Mutating an antibody Fv against the toxin HicA

The site on HicA, a toxin from Campylobacterales, posed a mixed chemical problem. Its strands, loop and helical segments offered hydrophobic side chains, backbone groups and both kinds of charge, so a binder had to cover the greasy parts without stranding the polar ones. All structures and binding effects here came from computation, and none was measured.

Target sequence: MASKDKLLKRIQNNPKAVSFADLQKLLEYNGFVLDRVKGSHHTFYKGDITFTIPYRKPVKEIYVKIALKFIQGDNQ

Starting Fv: VH: EVQLQQSGPELVKPGASVKMSCKASGYIFTFWLIHWVKQKPGQGLEWIGFIRILDGITKYNEKFKGKATLTSDKSSSTAYMELSSLTSKDSAVYYCARAYDAIGGLAYWGQGTTLTVSS VL: DVLMTQTPLSLPVSLGDQASISCRSSQSVLDKNGNNYLEWYLQKPGQSPKLLIYKASNRLSGVPDRFSGSGSGTDFTLKISRVEAEDLGVYYCFQNLNWTGTFGGGTKLEIK

The predicted pose of the binder on its target:
Amino acid sequence: MASKDKLLKRIQNNPKAVSFADLQKLLEYNGFVLDRVKGSHHTFYKGDITFTIPYRKPVKEIYVKIALKFIQGDNQ
Amino acid sequence: EVQLQQSGPELVKPGASVKMSCKASGYIFTFWLIHWVKQKPGQGLEWIGFIRILDGITKYNEKFKGKATLTSDKSSSTAYMELSSLTSKDSAVYYCARAYDAIGGLAYWGQGTTLTVSS
Amino acid sequence: DVLMTQTPLSLPVSLGDQASISCRSSQSVLDKNGNNYLEWYLQKPGQSPKLLIYKASNRLSGVPDRFSGSGSGTDFTLKISRVEAEDLGVYYCFQNLNWTGTFGGGTKLEIK
Repeated sequence: MASKDKLLKRIQNNPKAVSFADLQKLLEYNGFVLDRVKGSHHTFYKGDITFTIPYRKPVKEIYVKIALKFIQGDNQ
Repeated sequence: EVQLQQSGPELVKPGASVKMSCKASGYIFTFWLIHWVKQKPGQGLEWIGFIRILDGITKYNEKFKGKATLTSDKSSSTAYMELSSLTSKDSAVYYCARAYDAIGGLAYWGQGTTLTVSS
Repeated sequence: DVLMTQTPLSLPVSLGDQASISCRSSQSVLDKNGNNYLEWYLQKPGQSPKLLIYKASNRLSGVPDRFSGSGSGTDFTLKISRVEAEDLGVYYCFQNLNWTGTFGGGTKLEIK
């Protein structure tokens, strides 16, 4: 019943309606660090993994799915 | 499947430079670091450094600063290493590698590029 | 610089023996989240290194369960419970904490 588990479940259930703030919070709960911002592009890293998420309202679904992939340990 | 395919063997003269390649496939190239590793004949492994493909940030072992230069081409999914001012001490097999997980574990290796520096 | 000291340099065994290889780092490789950035590799002649263990104790899929890694911080051990012929080769430990990697000097596992 931890709040990060509720956030993960909410995002998984509706990846088309995810705010940038919620996605960033989920990433940070899972050990990702915001490295830098260039324009709308926010670069996150965790160890050897790095990716960029453009700011939008809502975040494009493809970037939500990328974040979920690495949070769930799918390293393909 | 994740694959790293390295360029073929090089035979070069002292004082020259060489640029070898590591072509990645089976994953999104920009999401991962590429590490480079040296192995002299009959000797152990030495970590050279990595490149963060997304933005080109590099980190080098101090022993290789000024010797190795790491670059990449996102459009061809290829990482490069250039070695300058070659001497016989640079004769080795050079590997590129990618981690298994965020926390490391170099699970994916190229087949190696053999460099021979000979007069 | 993090120095990695690996012992022994050579480990002669009979098939079926237990083998134990030690790796010690000059600085802790444990991060704030409890992860040890310590890996074990096997390299056979003419081949690229193969990852066996990452995060000190996590076996990569397909690695036999006779391989086990243990330790934390600065002192680490790779054990092989029953050495088989395919296990012969050179073993390396590797640390990669703080984005600066260091290999140990290697341990050659060979038949007596």

H: and L: mark the binder's heavy and light chains, each numbered sequentially, and unprefixed residues belong to the target. Each variant was compared with the parent, meaning the best design up to that point.

The first variant changed H:phenylalanine 31 to glycine, H:arginine 52 to lysine and H:leucine 54 to isoleucine, and the predicted verdict was a greatly impaired binder. No reliable pose emerged. In the parent, H:Phe31 in CDR-H1 had hydrogen-bonded backbone to backbone with Thr50 and packed against Phe51, Ile66 and Phe70. In CDR-H2, H:Arg52 had paired with Asp35, and H:Leu54 had rested on Thr50 and Phe51. Removing the ring was a plausible cause, though not an isolated one.

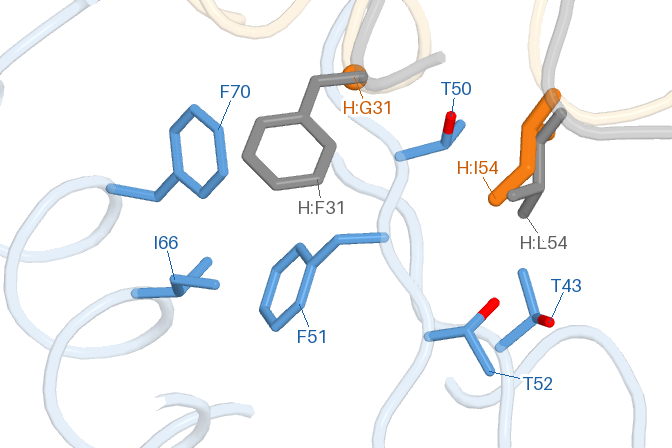
H:Gly31 and H:Ile54 near Thr50, Phe51, Ile66 and Phe70, with old side chains gray, new ones orange and target residues blue. These views use one predicted model apiece and draw its polar contacts as dashes; the description keeps to bonds found in a majority of the models.

With H:tyrosine 100 to alanine, H:alanine 102 to glycine and L:tyrosine 37 to leucine, predicted binding worsened. In CDR-H3, position 100 lost its backbone hydrogen bond to Asn75. H:Ala102 had packed on Lys46 and Ile49 and bonded to the Asp48 backbone, whereas the more flexible glycine only grazed Ile49. Neither residue at L:37 made lasting contact.

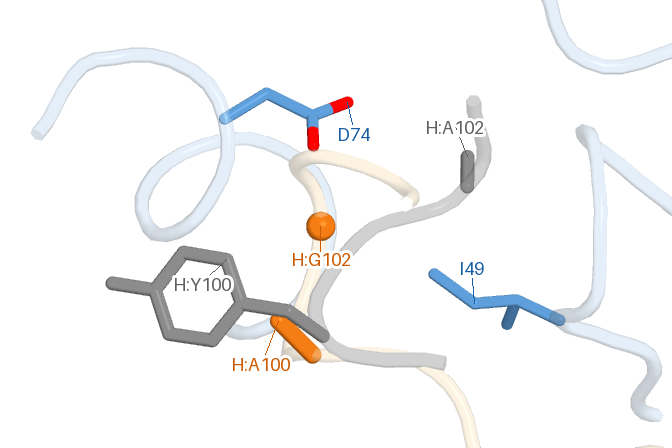
H:Ala100 and H:Gly102 near Ile49 and Asp74, with the old binder laid onto the new pose.

When the binder carried H:arginine 52 to tyrosine alone, its predicted affinity fell sharply. The pose became uncertain, perhaps because a neutral ring could not replace the salt bridge to Asp35.

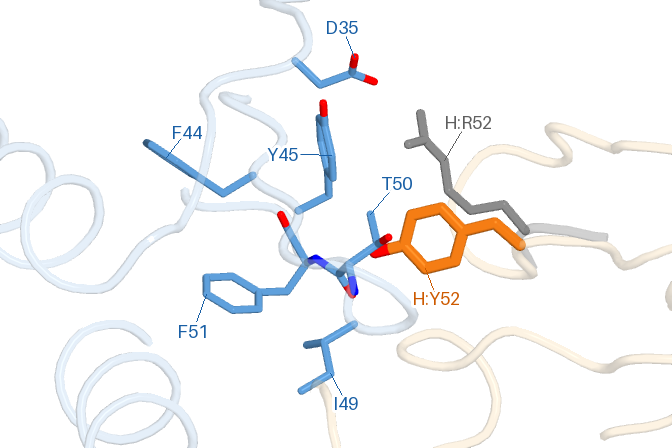
H:Tyr52 laid onto the parent's pose near Asp35, Tyr45 and Thr50.

Incorporating H:arginine 98 to threonine greatly reduced modelled affinity and left no dependable pose. The arginine had only brushed Asn75, too little to explain this. An arginine at the base of CDR-H3 often braces the loop, which may have been its job.

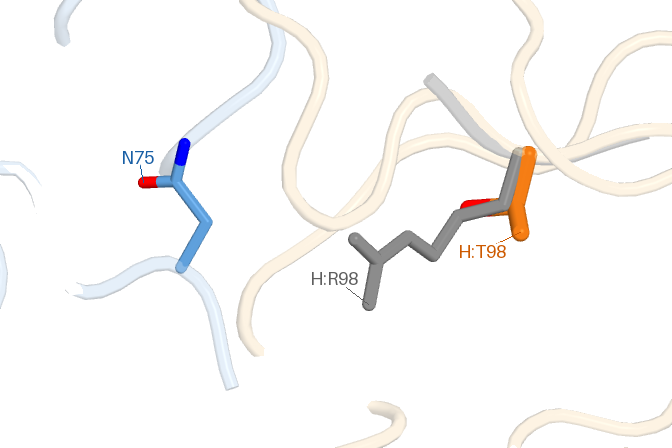
H:Thr98 laid onto the parent's pose near Asn75.

The binder was next altered by H:phenylalanine 31 to tyrosine and H:aspartate 101 to tyrosine, and its predicted grip loosened greatly. The first added a hydroxyl at the hydrophobic patch, and the second put a bulky ring where aspartate had hydrogen-bonded to Asn75. Without a trustworthy pose, their effects could not be separated.

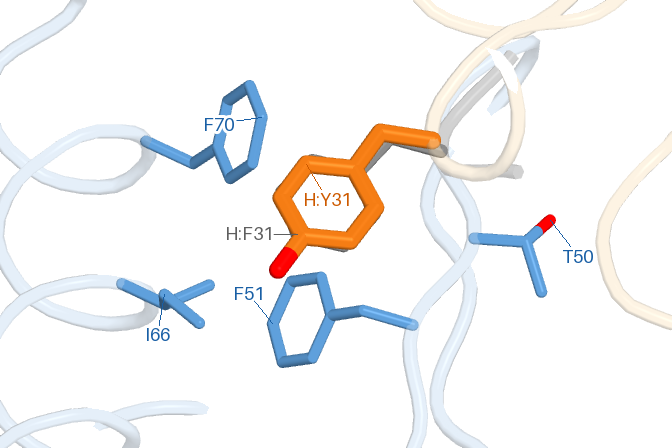
H:Tyr31 laid onto the parent's pose near Phe51, Ile66 and Phe70.

Under H:aspartate 55 to serine and H:arginine 98 to phenylalanine, computed binding was severely impaired, with no settled pose. Serine removed an awkward charge near Asp35 but also a salt bridge to Arg36. Losing H:Arg98 might have been enough by itself.

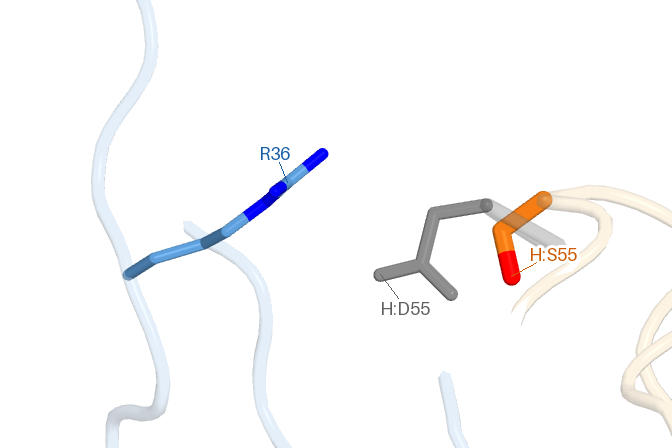
H:Ser55 laid onto the parent's pose near Arg36.

For L:tryptophan 99 to arginine, the predicted verdict was an improved binder. This CDR-L3 position traded packing on Tyr45 for packing on Gly47. A positive charge near Asp48 may have helped, although no salt bridge was seen. This variant became the parent.

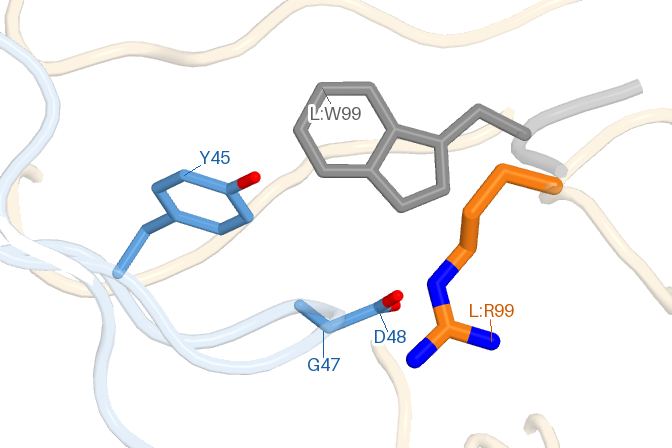
L:Arg99 near Tyr45, Gly47 and Asp48.

With H:arginine 98 to glutamate, predicted binding worsened drastically and no clear pose remained. In the new parent, the arginine had hydrogen-bonded to the Asn75 backbone. Glutamate could not donate that bond and may also have unsettled the loop.

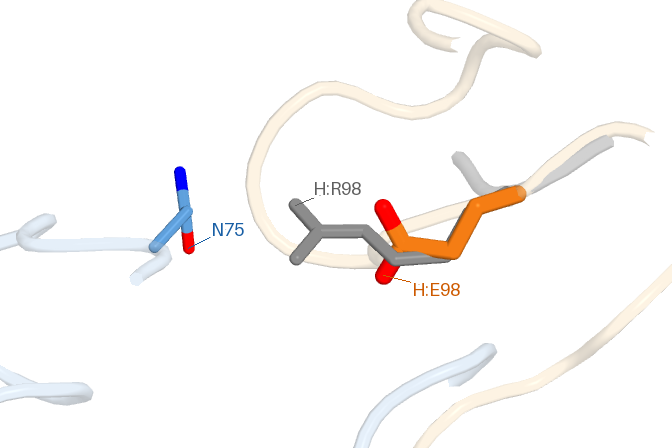
H:Glu98 laid onto the parent's pose near Asn75.

When the binder carried H:glycine 26 to tyrosine and H:leucine 54 to phenylalanine, its expected affinity fell. Position 26 lost a faint touch on Gln76. The phenylalanine kept Thr50 but exchanged Phe51 for Thr43 and Thr52, more polar company for a ring. The H:Arg98 bond to Asn75 also disappeared.

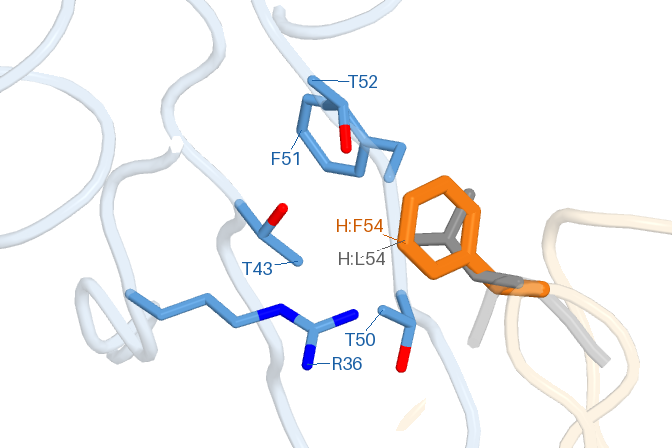
H:Phe54 near Thr43, Thr50, Phe51 and Thr52.

Incorporating H:glycine 26 to aspartate and H:tyrosine 27 to asparagine cut predicted affinity steeply, leaving the pose unresolved. Both original residues had merely skimmed Gln76, so a disturbed CDR-H1 shape seemed likelier than a lost contact.

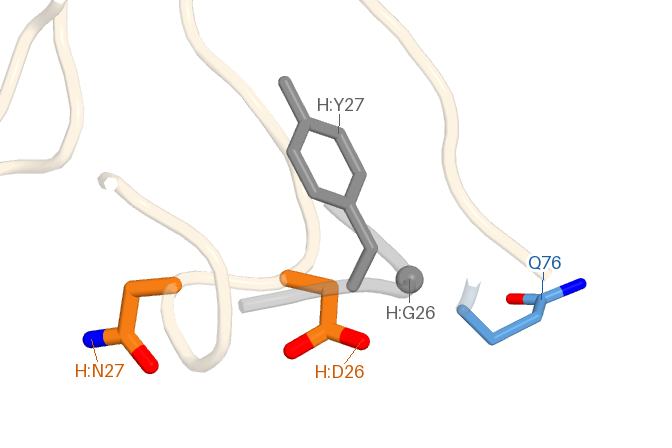
H:Asp26 and H:Asn27 laid onto the parent's pose near Gln76.

After H:glycine 26 to threonine, H:leucine 54 to tyrosine and L:arginine 99 to serine, the modelled grip was much looser. No credible pose showed which mattered most: restricting the glycine backbone, adding bulk beside Thr50 or shortening the side chain on Gly47.

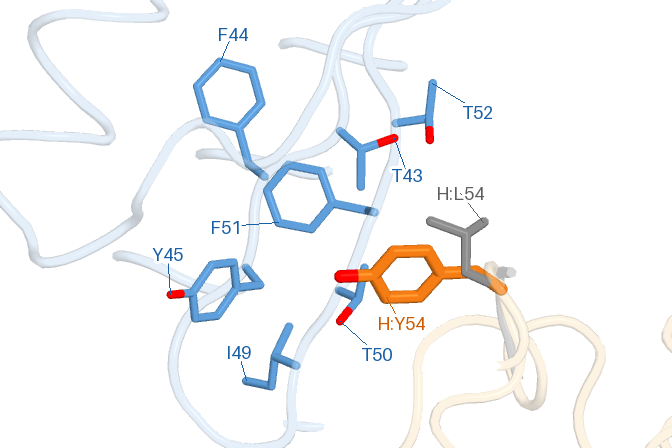
H:Tyr54 laid onto the parent's pose near Thr43, Tyr45, Thr50 and Phe51.

Under H:tyrosine 100 to alanine, H:alanine 102 to threonine and L:arginine 99 to tryptophan, predicted binding was heavily impaired. Threonine kept the packing on Lys46 and Ile49 but lost the backbone bond to Asp48. Positions H:98 and H:100 lost their bonds to Asn75, and H:Trp32 left Phe70 and Asn75. The restored tryptophan lay on Tyr45 and Gly47 without making up the difference.

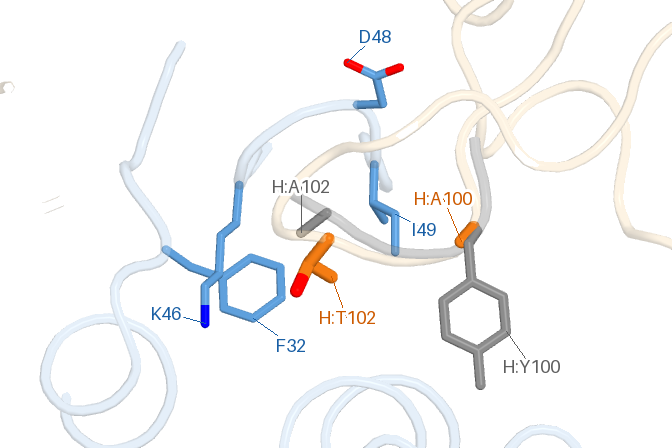
H:Ala100 and H:Thr102 near Lys46, Asp48 and Ile49.

For H:phenylalanine 31 to aspartate and H:arginine 52 to tryptophan, the computed verdict was a far weaker binder with no reliable pose. A carboxylate was probably a poor match for Phe51, Ile66 and Phe70, and tryptophan could not form a salt bridge with Asp35.

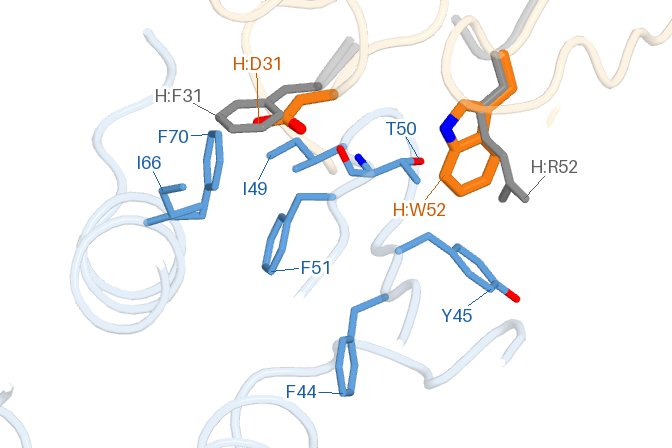
H:Asp31 and H:Trp52 laid onto the parent's pose near Thr50, Phe51, Ile66 and Phe70.

With H:arginine 52 to phenylalanine and H:aspartate 101 to glutamine, predicted binding worsened. The ring stayed on Thr50, but the Asp35 salt bridge went, as did the H:Arg98 bond. Glutamine spread aspartate's faint contacts to Ile49, Gly73 and Asp74, and H:Ile103 gained packing on Lys46, apparently too little compensation.

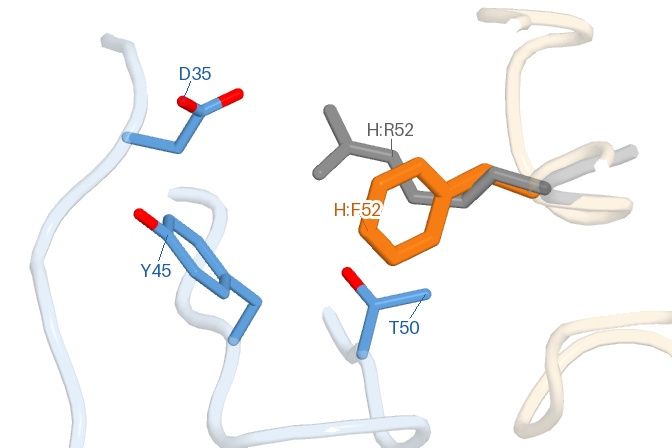
H:Phe52 near Asp35, Tyr45 and Thr50.

When the binder carried H:phenylalanine 31 to tyrosine, H:tyrosine 100 to glutamine and H:aspartate 101 to serine, its predicted affinity rose. H:Tyr31 kept all of phenylalanine's contacts, suggesting that the ring at 101 had been the trouble in the earlier tyrosine pair. H:Trp32, H:Arg98 and position 100 all let go of Asn75, while H:Ala102 gained a backbone hydrogen bond to Asp74. Small, neutral serine may have eased the approach to Asp48 and Asp74, though no mutation could be credited alone. All three passed into the new parent.

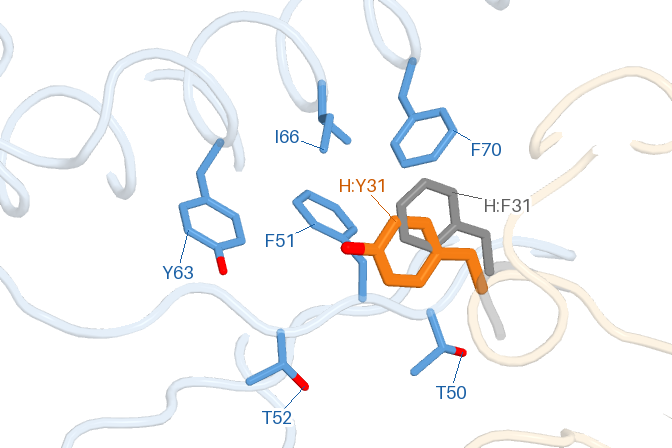
H:Tyr31 near Phe51, Tyr63, Ile66 and Phe70.

Incorporating H:leucine 54 to proline and L:arginine 99 to serine reduced expected affinity. Proline still packed on Thr50 and H:Asp55 gained packing on Arg36, but serine only grazed Gly47 and Asp48. Lost reach at L:99 or a constrained CDR-H2 could have been responsible.

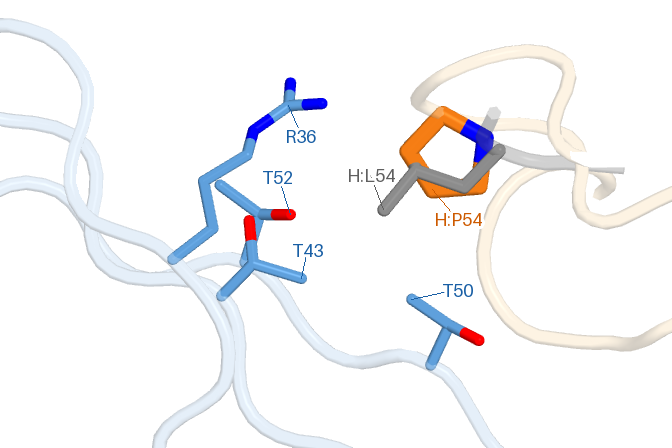
H:Pro54 near Arg36, Thr43, Thr50 and Thr52.

The binder was then altered by H:serine 101 to isoleucine, H:alanine 102 to glycine and, in the framework, L:tyrosine 54 to lysine, and its predicted grip slackened greatly. Isoleucine reached Phe70 while H:Trp32 lost it, hinting at competition for space. Glycine gave up alanine's packing and its bonds to Asp48 and Asp74, and L:Arg99 left Gly47. Lysine, like the tyrosine, scarcely met Gln76.

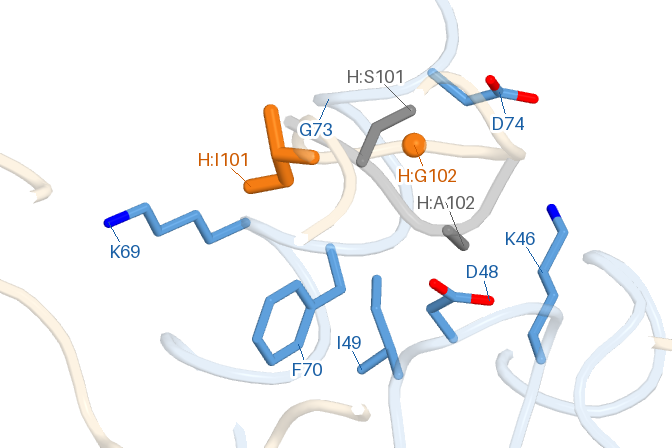
H:Ile101 and H:Gly102 near Asp48, Ile49, Phe70 and Asp74.

Under H:leucine 54 to aspartate and H:glutamine 100 to arginine, predicted binding improved. Aspartate kept the Thr50 packing and added a salt bridge to Arg36 and a hydrogen bond to Tyr45. Where glutamine had made no lasting contact, arginine bonded to the backbone of Gly73 and Gln76. L:Arg99 also gained a salt bridge to Asp48, while H:Arg52 left Thr50. Both mutations plausibly contributed, and both were kept.

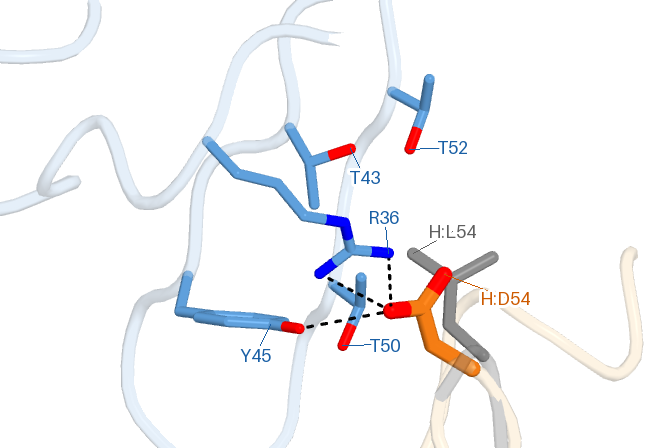
H:Asp54 near Arg36, Tyr45 and Thr50.

That variant was the best overall, with a confidently modelled interface and far better predicted binding than the start. It carried H:Tyr31, H:Asp54, H:Arg100, H:Ser101 and L:Arg99.

Final Fv: VH: EVQLQQSGPELVKPGASVKMSCKASGYIFTYWLIHWVKQKPGQGLEWIGFIRIDDGITKYNEKFKGKATLTSDKSSSTAYMELSSLTSKDSAVYYCARARSAIGGLAYWGQGTTLTVSS VL: DVLMTQTPLSLPVSLGDQASISCRSSQSVLDKNGNNYLEWYLQKPGQSPKLLIYKASNRLSGVPDRFSGSGSGTDFTLKISRVEAEDLGVYYCFQNLNRTGTFGGGTKLEIK

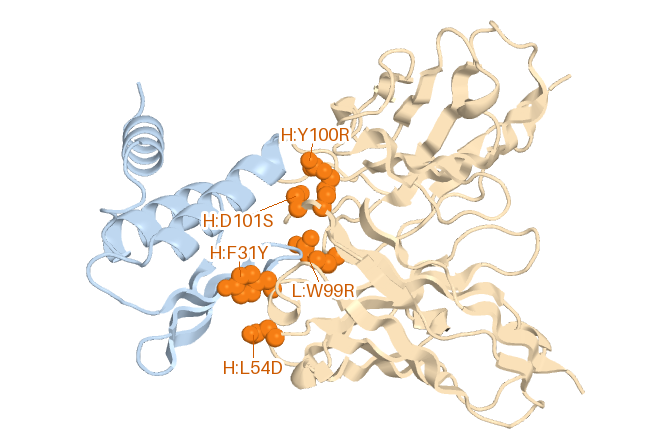
The final complex, with the target pale blue, the binder pale orange and side chains differing from the start as orange spheres.

The predictions favored an aromatic ring at H:31 against Phe51 and Phe70, with H:Trp32 alongside and a backbone bond to Thr50. Asp48 was a hub, held by the backbones of H:Leu33 and H:Ala102 and the side chains of H:His35 and L:Arg99. Around that core they favored an acid at H:54 facing Arg36, a long hydrogen-bond donor at H:100 for the target's C-terminal backbone, and small residues at H:101 and H:102, serine and alanine, bonding to Asp74.

They disfavored every variant that replaced H:Gly26, H:Arg52, H:Arg98 or H:Ala102, although only the two arginines were mutated singly. The final model had H:Arg52 on Tyr45 without its Asp35 salt bridge, so that pairing was probably not its whole role. Variants with rings at H:54, bulky hydrophobic residues at H:101 or serine at L:99 also fared poorly, always in combination with other mutations.